Swapping side chains on a minibinder for a copper-binding protein

The target was a four-helix bundle copper-binding protein from Pseudomonadota, with this sequence: MTTTANPYQACIDACNACVIACNECFAGCLKEDDPKMMARCMALDVDCAAICSLSVGAMARNSEMAKHFCRLCSEICLACANECAHHQHDHCVRCAETCRACSKACLAMVN

The starting design was a minibinder of 74 residues: SQAETVEVLEAVVDEQTERAGETLERDGGIAREIFRLFREPARQTYAAVLADFEPDARDELLRHFDERFDAVLA

Here is the predicted structure of the unmutated complex.
Amino acid sequence: MTTTANPYQACIDACNACVIACNECFAGCLKEDDPKMMARCMALDVDCAAICSLSVGAMARNSEMAKHFCRLCSEICLACANECAHHQHDHCVRCAETCRACSKACLAMVN
Amino acid sequence: SQAETVEVLEAVVDEQTERAGETLERDGGIAREIFRLFREPARQTYAAVLADFEPDARDELLRHFDERFDAVLA
Repeated sequence: MTTTANPYQACIDACNACVIACNECFAGCLKEDDPKMMARCMALDVDCAAICSLSVGAMARNSEMAKHFCRLCSEICLACANECAHHQHDHCVRCAETCRACSKACLAMVN
Repeated sequence: SQAETVEVLEAVVDEQTERAGETLERDGGIAREIFRLFREPARQTYAAVLADFEPDARDELLRHFDERFDAVLA
């Protein structure tokens, strides 16, 4: 059964996809030949996955804090997308695309 | 090696906490509370990666994480 009653649902979906993409990117970066060169990307992946997960919870509960989470989530997702876009590995490309879409979705909830 | 992986993750934590510090300096109160909330999920990511590591290696990284986050969220 599908419901569209939650005004945050599109942003929730984007954040859930972003959690997956960021964790996949983190694991991929750690397995590269020189993972220390990926430290900034990996740091942003961890932050992005964490804030996206918390934002989903807040939005699902219709918490009064949801827009505050979305504001920070948008900023972290954009930073993650911009950093991942500097790298050509498949996990970085997928992560950058997903995080940019998530950043846009989160920003829409704030405005 | 486990030691090399710990070094990598320490560098990751350093990047993470430096960026958090910059965000907190700019945005203040609400950002601080949100970072307090996502600290534990972030910690669990590192713990999961190190689940099969020797306890000393795992504890070294998690101690580094705790020290850096204690400092930035103080």

All structures and outcomes here were computed, so every verdict on binding is a prediction that no experiment has checked.

The first mutant, V8T in the binder's first helix, was predicted to be tolerated. Threonine is about the size of valine, and it kept the same contacts with the target's P35 and K36, although the binder's A11 lost touch with K36. The starting design remained the best design so far.

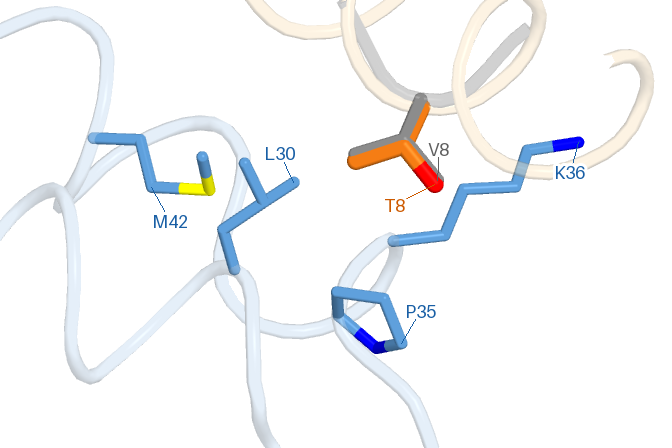
V8T is shown near target residues L30, P35, K36 and M42, with the old side chain gray, the new one orange and the target's residues blue. These views use one predicted model apiece and draw its polar contacts as dashes; the discussion ignores those that don't recur across predictions.

I30G, in the binder's second helix, was also predicted to be tolerated. Isoleucine had rested against the target's M65 and H68, while glycine made no lasting contact. That suggested these contacts contributed little, and the swap was not kept.

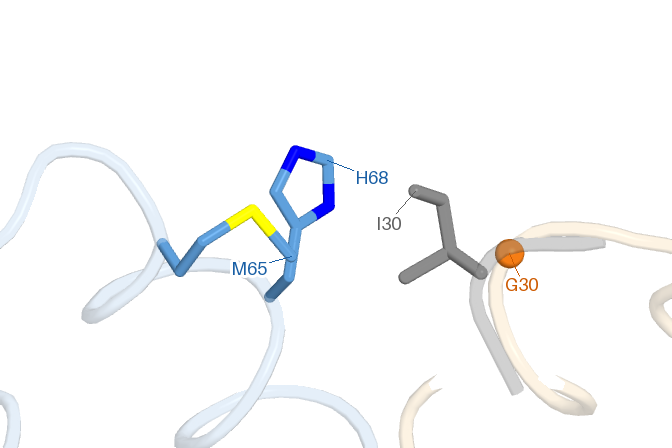
I30G is shown with target residues M65 and H68.

For V12L, the prediction was plainly damaging. Leucine kept valine's contacts with the target's A39, M42 and A43 and also reached F26. However, the binder's Y46 lost that same F26, and contacts shifted along the first helix. The larger side chain may have crowded a spot that valine already filled.

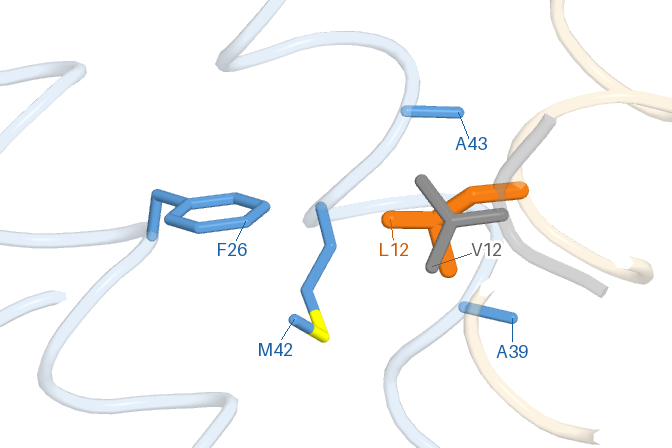
V12L is shown with target residues F26, A39, M42 and A43.

R19Y was predicted to be clearly advantageous. Arginine had touched the target's L44 and formed a salt bridge with D47. Tyrosine gave up the bridge, kept L44 and added I76 and A79, while the binder's V49 gained the target's L30. Covering this nonpolar patch with a ring was probably worth more than the charge pair. This mutant became the best design so far.

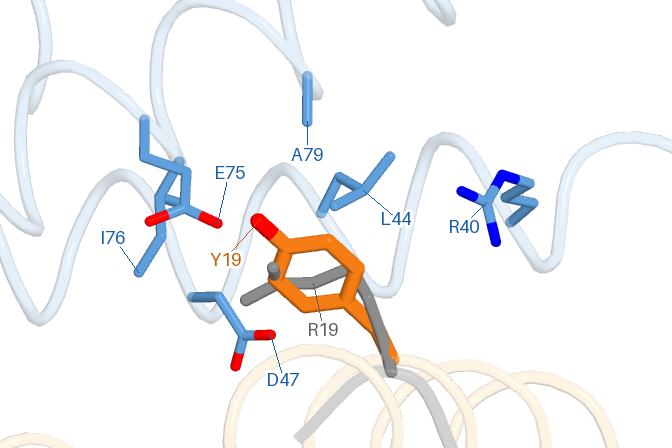
R19Y is shown with target residues L44, D47, I76 and A79.

On that new background, I30T was predicted to be tolerated, with no gain to carry forward. Isoleucine now only grazed the target's M65 and H68, and threonine held on to neither. As with glycine, the position seemed to matter little.

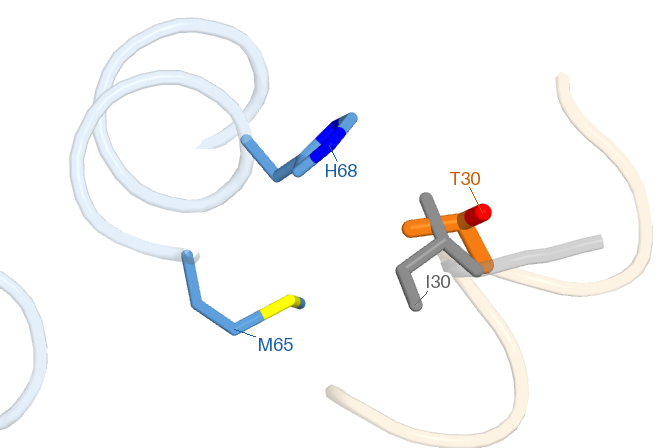
I30T is shown with target residues M65 and H68.

Y19M came out as plainly damaging in the prediction. Methionine still touched the target's L44, but it lay toward R40 and A43 and left I76 and A79 behind. Being hydrophobic was apparently not enough. Both arginine and methionine had missed the patch that tyrosine reached, and tyrosine stayed.

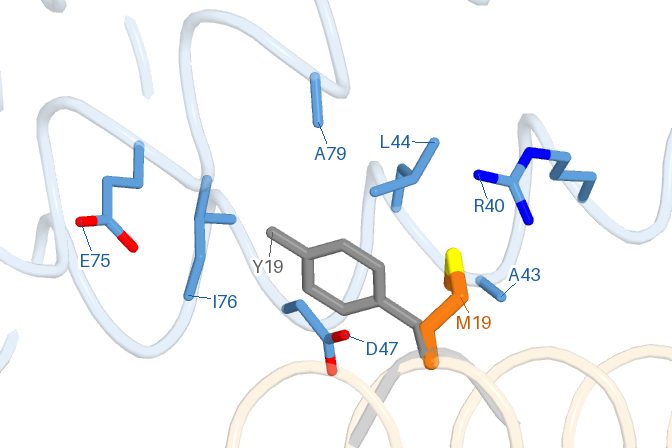
Y19M is shown with target residues R40, A43, L44, I76 and A79.

The swap D27E was predicted to be tolerated. The binder's aspartate sat close to the target's E75, one negative charge beside another, and glutamate did the same. Lengthening the side chain left that pairing in place, so the mutant could not show whether removing the charge would help.

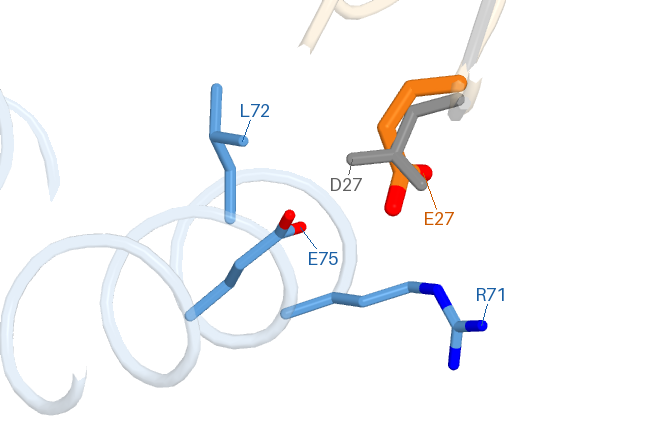
D27E is shown with target residues R71, L72 and E75.

T45P made no real difference to the prediction. Proline kept threonine's contact with the target's F26 and added V46, but the binder's L37 and F38 both lost the target's L54. Proline often distorts a helix, and here gains and losses may have cancelled. The best design so far retained threonine.

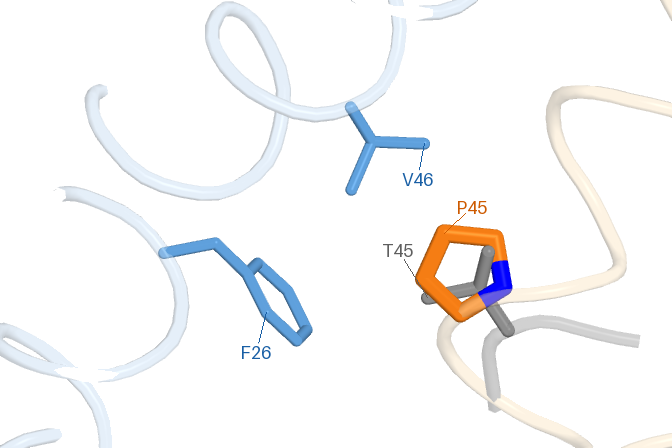
T45P is shown with target residues F26 and V46.

With I34T, the prediction was again a tolerated swap. Isoleucine had lain against the target's F69 and L72, and the smaller, more polar threonine reached only L72. The contact with F69 therefore seemed dispensable, though dropping it brought no benefit.

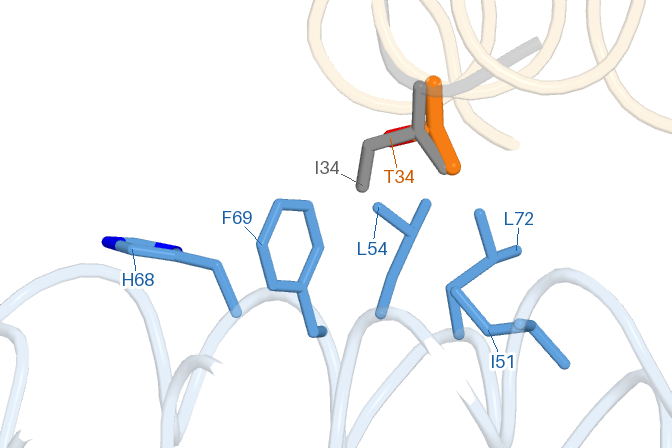
I34T is shown with target residues F69 and L72.

E15D was predicted to be plainly damaging. Glutamate had leaned on the target's A39 and R40 and formed a salt bridge with R40. Aspartate still touched R40 but lost both the bridge and A39. It carries the same charge on a chain one carbon shorter, so the likely problem was reach.

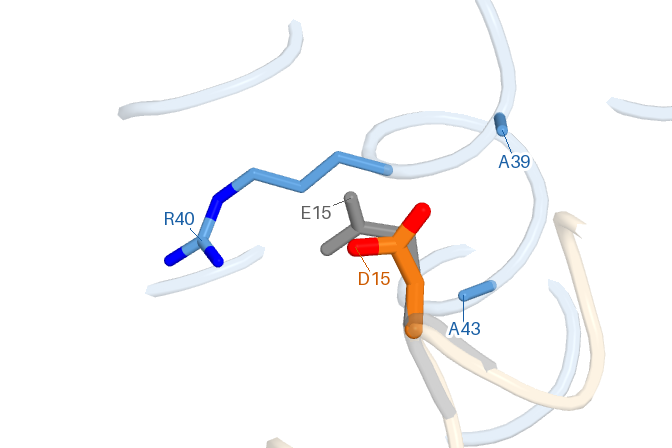
E15D is shown with target residues A39, R40 and A43.

The prediction for Q16F was severely damaging. Glutamine had made a hydrogen bond to the target's D47, whereas phenylalanine could only press against it. A carboxylate covered by a nonpolar ring, with its partner gone, is costly, and that probably explained the result. A new salt bridge between the binder's E7 and the target's K36 did not make up for it.

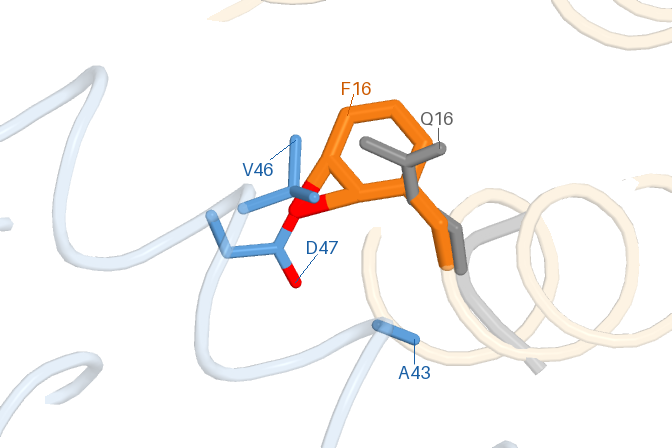
Q16F is shown with target residues A43, V46 and D47.

F38W, too, was predicted to be severely damaging. In the best design so far, phenylalanine touched the target's D47, A50, I51, L54 and I76. Tryptophan kept all but L54, yet the binder's L37, Y46 and V49 each lost a target contact. The bigger ring may have wedged the second helix away from the surface.

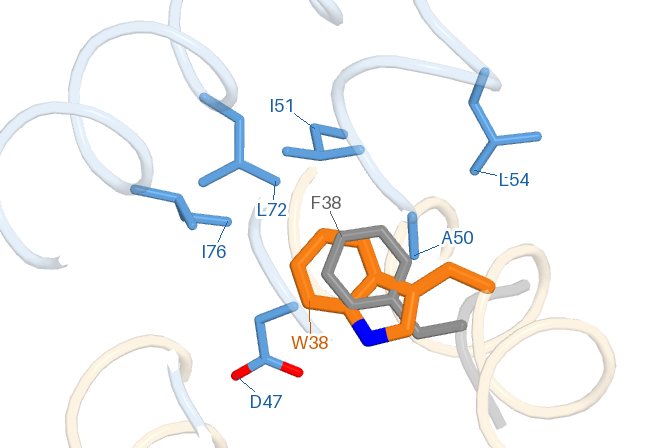
F38W is shown with target residues D47, A50, I51, L54 and I76.

I34W was predicted to be tolerated. Tryptophan kept the target's F69 and L72 and added H68. Elsewhere, salt bridges formed to the target's K36 and R40, while the binder's Y19 lost I76. Since both threonine and tryptophan were accepted, position 34 looked like a forgiving site, and isoleucine stayed.

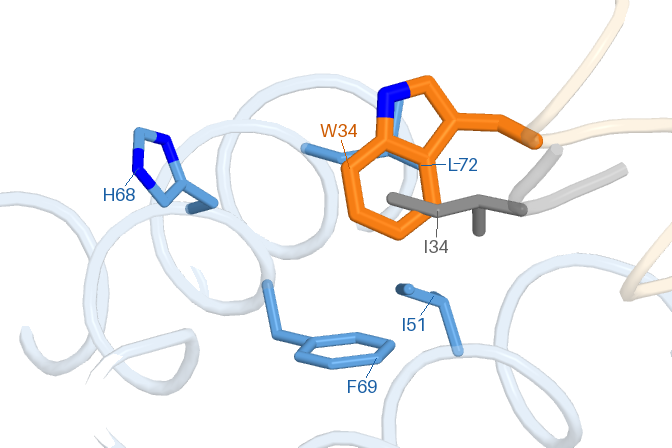
I34W is shown with target residues H68, F69 and L72.

Next came E7D, which was predicted to be tolerated. Glutamate and aspartate alike only brushed the target's K36. Unlike E15, the binder's E7 had no salt bridge to lose in the best design so far, which may be why shortening it changed so little.

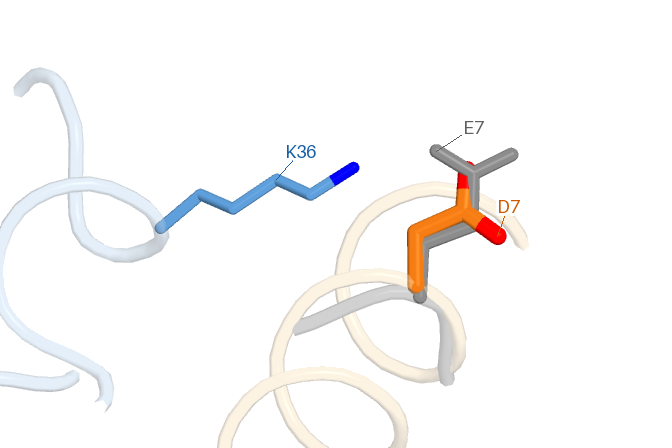
E7D is shown with target residue K36.

V8F was plainly damaging by the prediction. Phenylalanine kept the target's P35, left K36 and extended to L30, A39 and M42. Meanwhile, the binder's A11 lost K36, and its Y46 lost the target's V46. Given that threonine had been tolerated, the ring's bulk was the likely trouble, despite its wider reach.

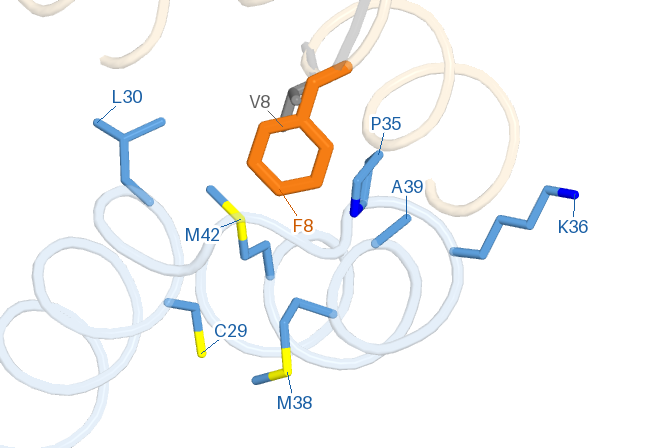
V8F is shown with target residues L30, P35, K36, A39 and M42.

The mutant F38I was predicted to be clearly advantageous. Isoleucine kept the target's A50 and I51 and gave up D47, L54 and I76, while the binder's F35 gained the target's L72. Taken with the tryptophan result, this suggested a tight site, where a smaller side chain let the helix settle and took nonpolar bulk away from D47. The design carrying R19Y+F38I became the best design so far.

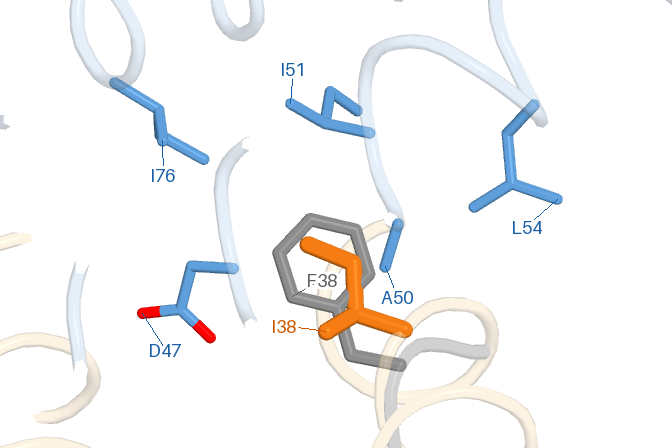
F38I is shown with target residues D47, A50, I51, L54 and I76.

From there, T23E was predicted to be tolerated. Threonine had only skimmed the target's L72 and E75, and glutamate found no stable partner. The binder's E22 gained a salt bridge to the target's R40 and its E33 a hydrogen bond to H68, but Y19 lost the target's I76. With no net gain, the swap was not kept.

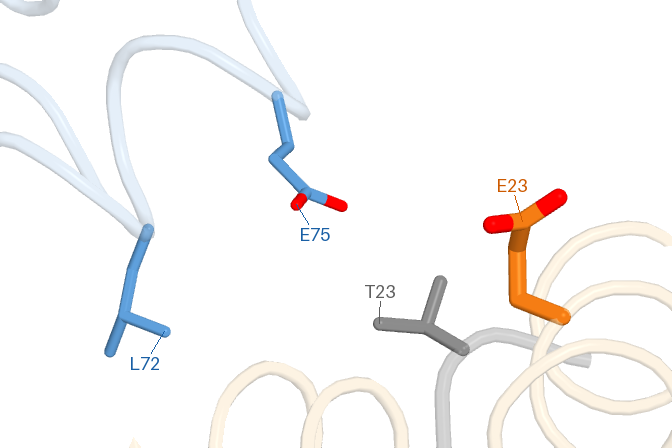
T23E is shown with target residues L72 and E75.

L37K was likewise predicted to be tolerated, and was not carried forward. Lysine touched the target's L54 and F69 just as leucine had. Its long carbon chain probably supplied the nonpolar contact while its charged tip stayed in solvent.

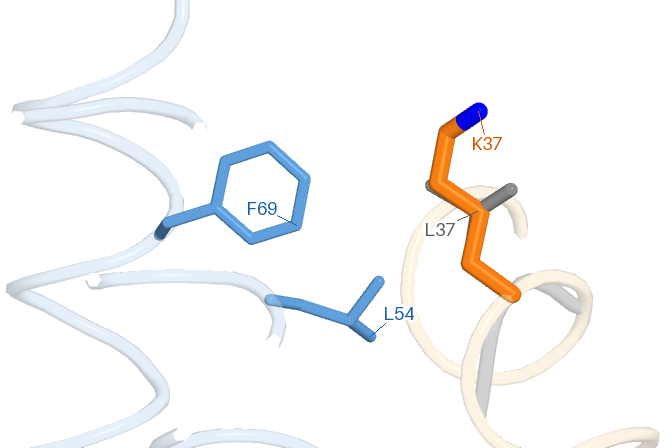
L37K is shown with target residues L54 and F69.

The best design overall carried R19Y+F38I. Its interface was modelled with confidence, and it was predicted to be far better than the starting design. Its sequence was: SQAETVEVLEAVVDEQTEYAGETLERDGGIAREIFRLIREPARQTYAAVLADFEPDARDELLRHFDERFDAVLA

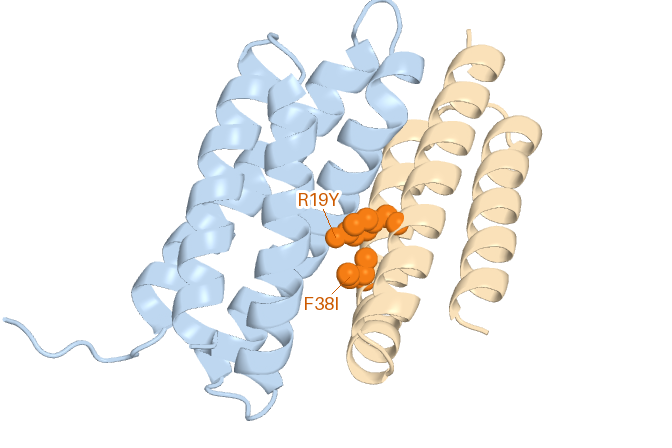
The whole final complex is shown with the target pale blue, the binder pale orange and the side chains that differ from the start as orange spheres.

So what did this target want from a binder? Along the first helix, the predictions favored compact side chains at positions 8 and 12, facing the target's P35 and K36 and its A39, M42 and A43. They favored glutamate at 15, long enough to pair with the target's R40, and glutamine at 16, able to donate a hydrogen bond to D47. At 19, they favored tyrosine, with its ring across the target's L44, I76 and A79.

On the second helix, they favored a modest hydrophobic side chain, isoleucine, at 38 against the target's A50 and I51. The binder's F35, Y46 and V49 added nonpolar contacts with the target's L72, F26, V46 and L30, but were never swapped. Binder positions 7, 23, 27, 30, 34, 37 and 45 accepted the swaps tried without predicted gain.

The things to avoid, by these predictions, were extra bulk at 8, 12 and 38, a shorter acid at 15, a nonpolar ring at 16, and a flexible chain in place of the ring at 19. Fit appeared to matter more than how much of the target a side chain touched.